# Shaping a nanobody against a DUF5615 protein

The target is a DUF5615 domain-containing protein from Cytophagales, possibly one domain of a longer chain. Its site combines a helix, a neighboring pair of strands and nearby loops, with hydrophobic side chains set among charged ones.

Target sequence: MTFLADENFPVTAFRLLLESGFDIKHIAFDMPSITDVDVTELAIKENRIILTFDGDYGTLIFKFGYRPLGVVYFRLQNITAAEPAYIVRNLMKEGYELVNMHTVVENDKIRQRRIQ

Starting nanobody: QVQLVESGGGLVQAGDSLRLSCAASGRTSGINSMAWFRQAPGKEREFVAAIQRITDRTYYADSVRGRFTISKDNAKNTVNLRMNSLKSEDTAIYYCAAARRSLELSDLRPEDADYWGQGTQVTVSS

A model of the two together, with the target as the first chain:
Amino acid sequence: MTFLADENFPVTAFRLLLESGFDIKHIAFDMPSITDVDVTELAIKENRIILTFDGDYGTLIFKFGYRPLGVVYFRLQNITAAEPAYIVRNLMKEGYELVNMHTVVENDKIRQRRIQ
Amino acid sequence: QVQLVESGGGLVQAGDSLRLSCAASGRTSGINSMAWFRQAPGKEREFVAAIQRITDRTYYADSVRGRFTISKDNAKNTVNLRMNSLKSEDTAIYYCAAARRSLELSDLRPEDADYWGQGTQVTVSS
Repeated sequence: MTFLADENFPVTAFRLLLESGFDIKHIAFDMPSITDVDVTELAIKENRIILTFDGDYGTLIFKFGYRPLGVVYFRLQNITAAEPAYIVRNLMKEGYELVNMHTVVENDKIRQRRIQ
Repeated sequence: QVQLVESGGGLVQAGDSLRLSCAASGRTSGINSMAWFRQAPGKEREFVAAIQRITDRTYYADSVRGRFTISKDNAKNTVNLRMNSLKSEDTAIYYCAAARRSLELSDLRPEDADYWGQGTQVTVSS
């Protein structure tokens, strides 16, 4: 399972996931200043799950019909720079289906909606 | 099926510390949250603390905030409750609980839990 972190995804969390052996790219290192549409199209092309703090990907999927492999949208209050990495590892360990899902991570619950 | 087994209860003096553990076994891969509840003699079972297994965020009843700490140990598949500055009103049977559904942990009720342990007695003498 492969991931694409958008520009708002913390660099600290990105490095922790790389060190854990995840196949992950970060927009800020490869393609700074691209749009959410461009990020979505790249994720589709490379078959990567988007990791984002931006709610606009839901609009692209459910209103405009884009179909990335999946999205993990972090909506946590007072999140630290490392927490997104721990959350991704916990999602994988607990066996959450991330493929074809728009997953919203909130402080006390996880919500998922099928993309297709 | 999930089994929850509590341990670490006992008799202590007011002001002491105690650590409870809850070991989860069976098909645990779908459990989203774990919690501690307690029941004093003649009272309803009440919420003590909860932890979300994905975000590691924790929630506490007002009566224990600052004194109790809930944590998990992924390697042992356990949830722990460290209880500091114990008071006589903390005397109760402590129950471990688990829920498969994503729930609001700040408003967790006994009926929201899918699994329960048998309980462990904590008695705080003055």

Numbering runs sequentially along each chain rather than by an antibody scheme. At the start, the binder's CDR2 reaches from target N90 and E94 on the helix to the N107–D108 loop, while CDR3 meets target D108, K109 and I110. All structures and effects here are computed predictions, and real binding may differ. Each step is compared with the parent sequence, the best design up to that point.

## Step 1: R53Y

R53Y, in CDR2, is expected to help. The arginine forms a salt bridge with target E94, whereas tyrosine rests against that residue. Binder D56 also gains a hydrogen bond to target N90, while binder N74 loses a backbone bond to target K93. Packing along the helix may matter more here than pairing charges. The change is carried forward.

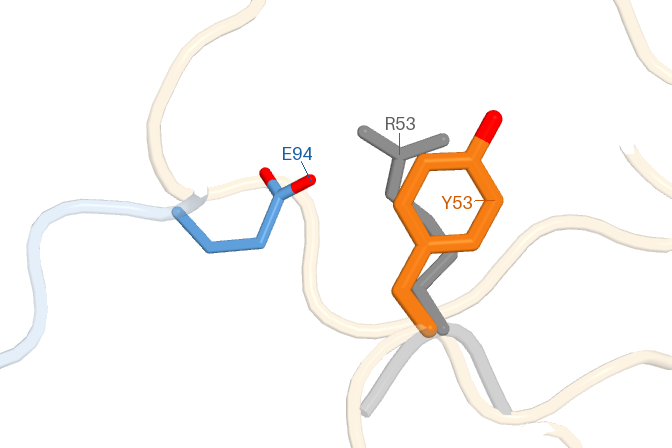
R53Y beside target E94, with the old side chain gray, the new one orange and the target blue. In every panel, a dashed line is a polar contact in that particular model; the discussion ignores those that don't recur across predictions.

## Step 2: E104Y

The CDR3 change E104Y is expected to hurt greatly. Glutamate pairs with target K109, despite lying near the negative D108. With tyrosine, the binder cannot be placed reliably, so the missing charge is only a plausible cause. E104 stays.

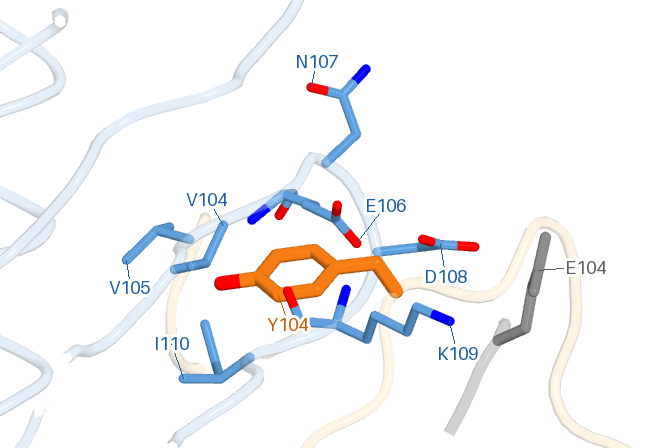
E104Y overlaid on the earlier pose, beside target residues V104 through I110.

## Step 3: I54V

A large setback is expected from I54V in CDR2. Isoleucine nestles among target N90, L91, E94, Y96 and I110, and its backbone hydrogen-bonds to N90. Valine is one carbon smaller and might fill this partly hydrophobic patch less well, but no dependable pose emerges to confirm that. The parent sequence stands.

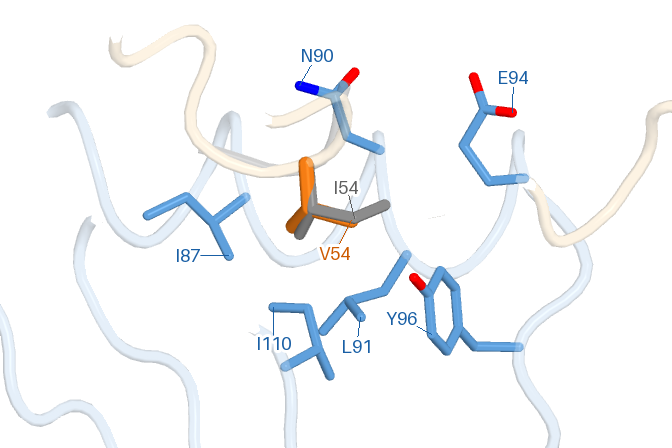
I54V among target I87, N90, L91, E94, Y96 and I110.

## Step 4: Y59K

Y59K, also in CDR2, is expected to hurt. Tyrosine lies against target D108 and hydrogen-bonds to the backbone of N107 and D108. Lysine finds no lasting partner, and the bond from binder D56 to target N90 disappears. An opposite charge nearby does not guarantee a salt bridge. The change is dropped.

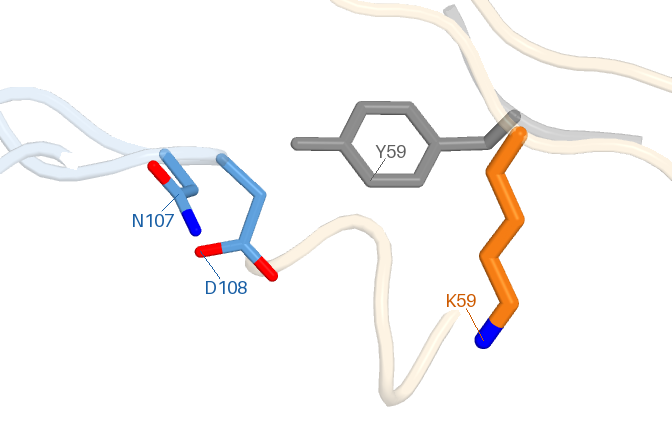
Y59K near target N107 and D108.

## Step 5: S29R/D112N

Together, S29R/D112N are expected to hurt. In CDR1, serine grazes target E94, and arginine only brushes E94 and G95. Position 112 in CDR3 has no stable target contact in either form. The contacts do not explain the loss, and neither change can be blamed alone. Both are discarded.

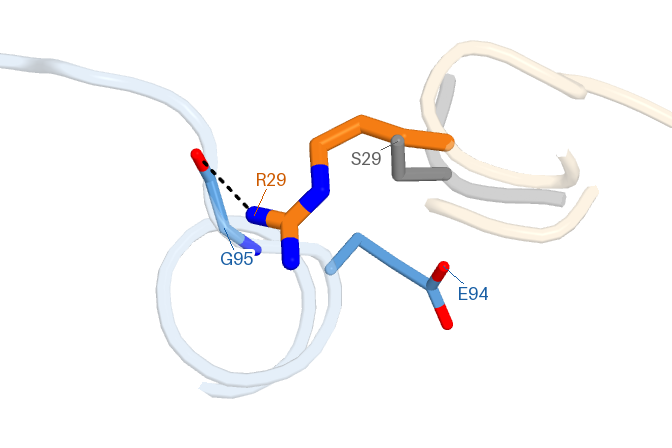
S29R near target E94 and G95, with the old binder overlaid on the new pose.

## Step 6: S102T

In CDR3, S102T is expected to hurt. Both residues hydrogen-bond to the backbone of target I110, and threonine adds packing against K109 and I110. However, binder G30 loses its backbone bond to target E94. The extra methyl group may shift the binder enough to cost more than it gains. Serine is retained.

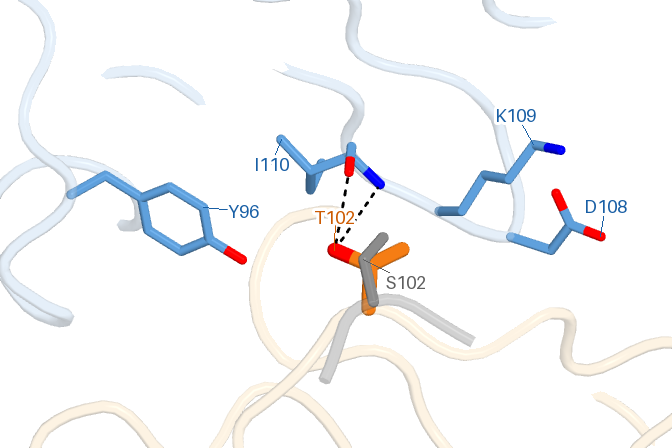
S102T with target Y96, D108, K109 and I110.

## Step 7: S29T

S29T is expected to make little difference. Serine skims target E94, and threonine skims both K93 and E94, suggesting that this CDR1 position sits at the rim of the interface. The parent sequence keeps S29.

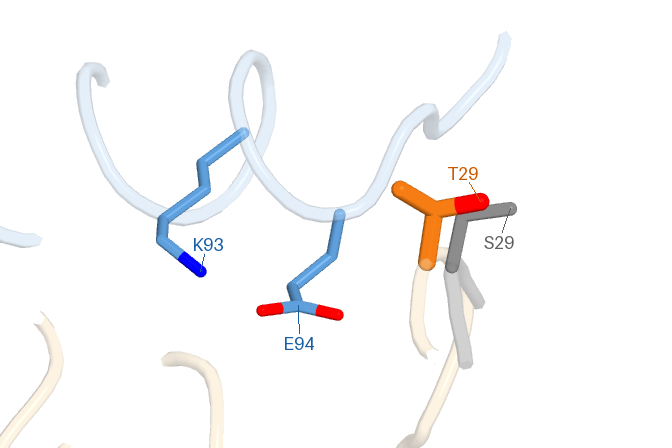
S29T beside target K93 and E94.

## Step 8: I54V/D56L

The CDR2 pair I54V/D56L is expected to help. Valine preserves the backbone bond to target N90 and the packing against L91, Y96 and I110, but no longer presses on N90 or E94. Leucine trades the aspartate's hydrogen bond to N90 for a glancing contact, and binder framework residue K72 gains a salt bridge to target E94.

Since I54V alone hurts in step 3, D56L makes the difference when valine is present, perhaps by reseating the loop or removing a negative charge facing an acidic surface. Its effect alongside I54 is untested. Both changes enter the parent sequence.

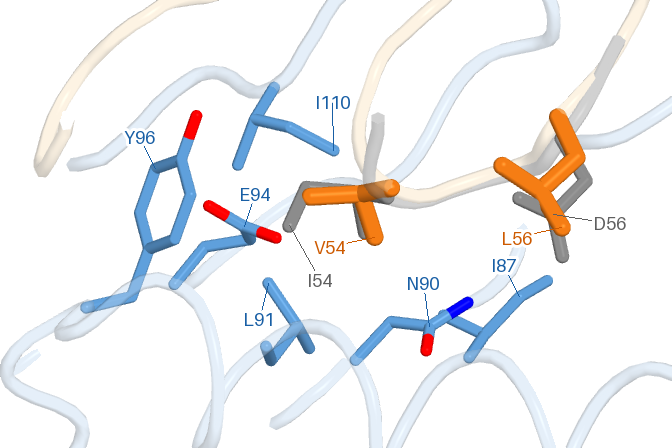
I54V/D56L among target I87, N90, L91, E94, Y96 and I110.

## Step 9: N32D/V54Y

N32D/V54Y is expected to hurt severely. In the parent sequence, CDR1 residue N32 lightly touches target D108, K109 and I110, while binder V54 occupies the hydrophobic patch. The variant has no trustworthy pose. Aspartate could repel D108, and tyrosine could overfill the patch, but these effects cannot be separated. Neither change is kept.

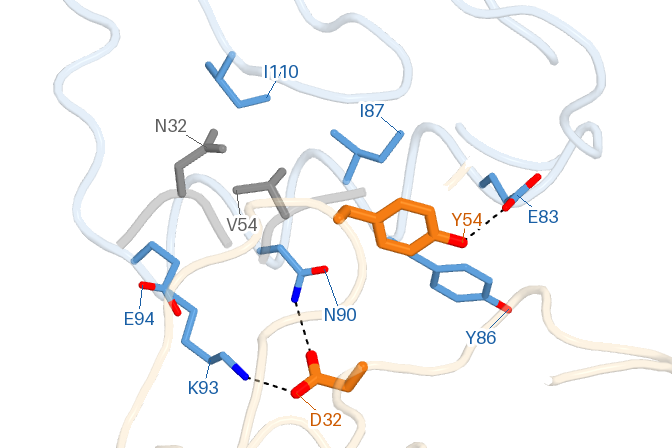
N32D/V54Y with target residues including I87, N90, E94 and I110.

## Step 10: Y53K

Neither help nor harm is expected from Y53K. Like tyrosine, lysine lies against target E94, and it adds a salt bridge there, while binder Y59 loses its bond to the target D108 backbone. These effects may cancel. Packing on E94 is common to the two residues preferred over arginine. Y53 remains.

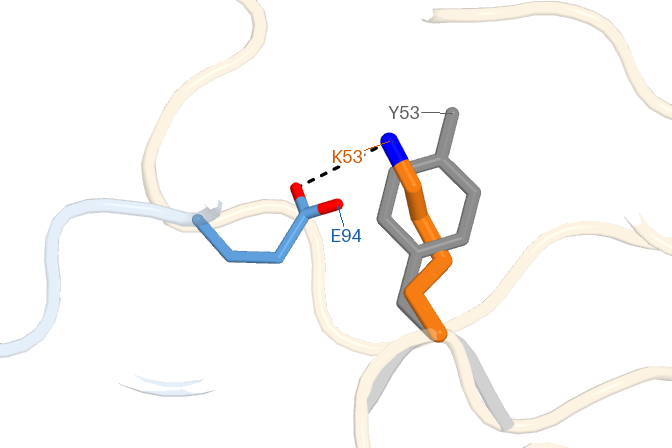
Y53K next to target E94.

## Step 11: S29K

S29K is expected to be neutral. Lysine settles against target G95 in place of serine's faint contact with E94. This rim contact apparently adds little, and the parent sequence is unchanged.

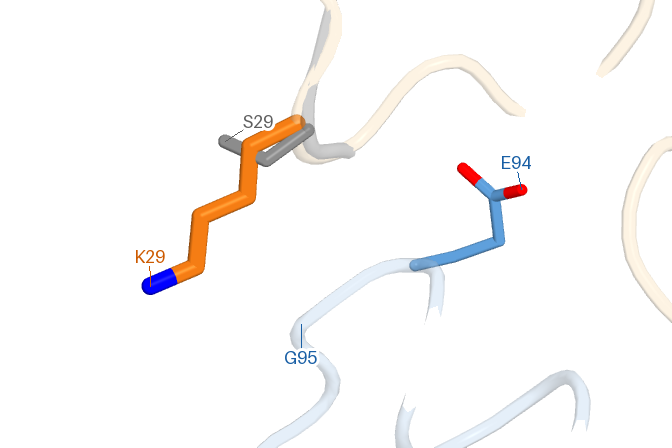
S29K near target E94 and G95.

## Step 12: R57N

The CDR2 change R57N is expected to help. Arginine contacts target L76 and N107, hydrogen-bonds to the Q77 backbone and forms a salt bridge with E83. Asparagine keeps only the N107 contact and adds a hydrogen bond to D108. Binder T55 shifts its packing from target L76 to N107, binder Y59 loses its contacts with D108, and binder E104 comes near the like-charged target E106.

A short polar side chain may let CDR2 sit more snugly on the target loop, outweighing those losses. R57N joins the parent sequence.

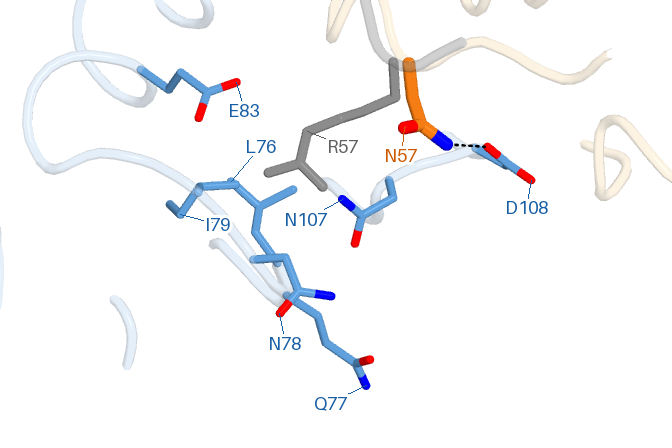
R57N with target residues including L76, Q77, E83, N107 and D108.

## Step 13: Q52F

Q52F, in CDR2, is expected to hurt badly. Glutamine leans on target D108, whereas phenylalanine spreads across N107 through I110. Binder N32 exchanges its bonds to the target D108 and I110 backbone for one to Y96. Binder N57 loses its bond to D108, although binder Y59 regains packing there. The ring seems to disrupt a polar network that extra contact cannot replace, and Q52 stays.

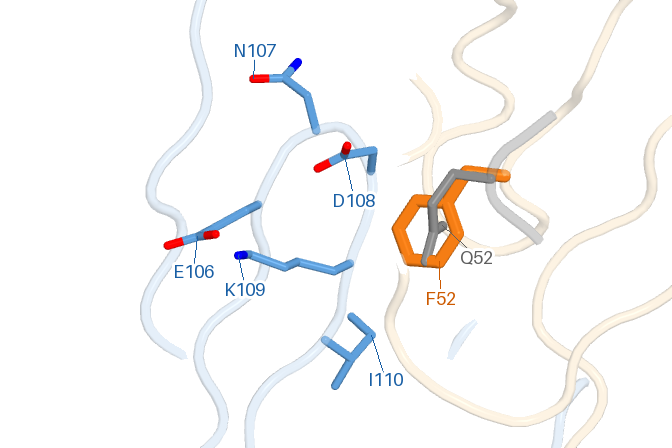
Q52F beside target residues E106 through I110.

## Step 14: E104Y

On the current parent sequence, E104Y is expected to hurt. Tyrosine lies against target D108 and K109, and binder N32 and Q52 also gain contact with K109, but the glutamate's salt bridge to that lysine is gone. Together with step 2, this suggests that the bridge outweighs repulsion from target E106 and D108. The change is rejected.

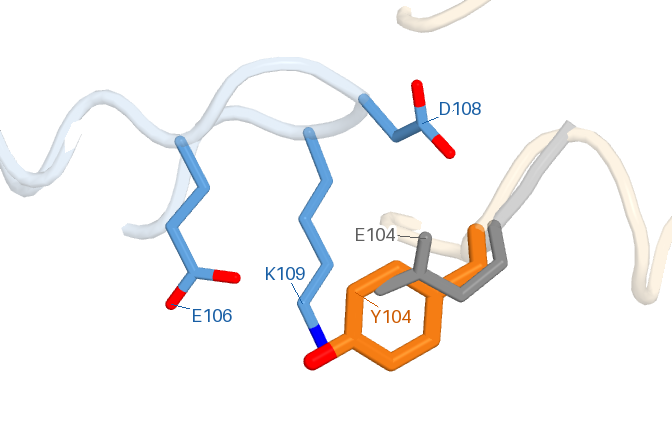
E104Y near target E106, D108 and K109.

## Step 15: L56G

L56G is expected to hurt greatly. Leucine only grazes target N90, yet with glycine the complex has no reliable pose. Direct contacts do not explain this, though glycine's flexibility may loosen CDR2. L56 is kept.

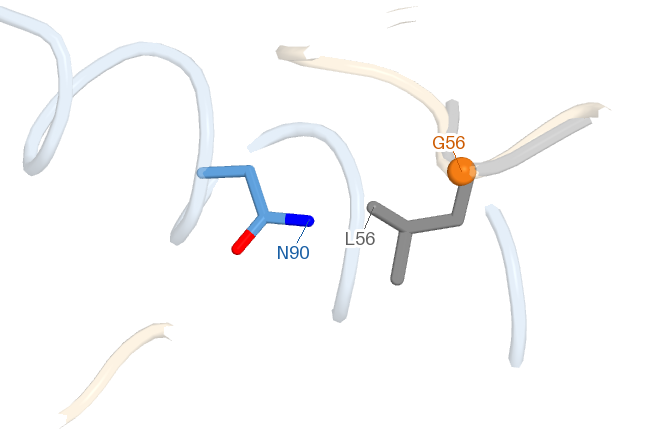
L56G overlaid on the earlier pose, beside target N90.

## The resulting design

The best design comes from step 12 and carries R53Y/I54V/D56L/R57N. It is predicted to be far better than the start, with a confidently modelled interface.

Final sequence: QVQLVESGGGLVQAGDSLRLSCAASGRTSGINSMAWFRQAPGKEREFVAAIQYVTLNTYYADSVRGRFTISKDNAKNTVNLRMNSLKSEDTAIYYCAAARRSLELSDLRPEDADYWGQGTQVTVSS

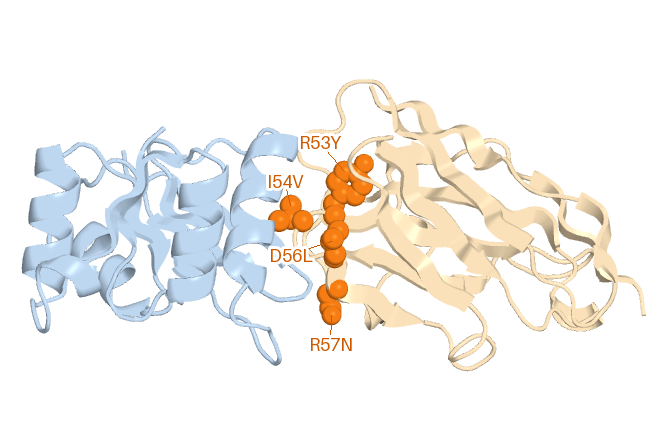
The final complex, with the target pale blue, the binder pale orange and side chains that differ from the start as orange spheres.

## What this target wants

On the helix side, the predictions favor a compact hydrophobic residue at binder position 54 against target L91, Y96 and I110, with valine supported by leucine at 56. Tyrosine or lysine at binder position 53 suits target E94. The framework contributes too, with K72 pairing with target E94 and N74 bonding to target N90 and K93.

Along target N107 through I110, they favor well-placed polar groups: binder N32, T55 and S102 bonding to the backbone, Q52 and N57 meeting D108, and an acidic E104 opposite K109. Binder L105 adds packing and a backbone bond to D108.

The predictions disfavor aromatic rings at binder positions 52 and 104, threonine at 102, lysine at 59 and glycine at 56, and they show no gain from the changes tried at 29. Extra contact is a poor trade when it displaces the polar network, and each CDR2 change needs to be judged together with its neighbors.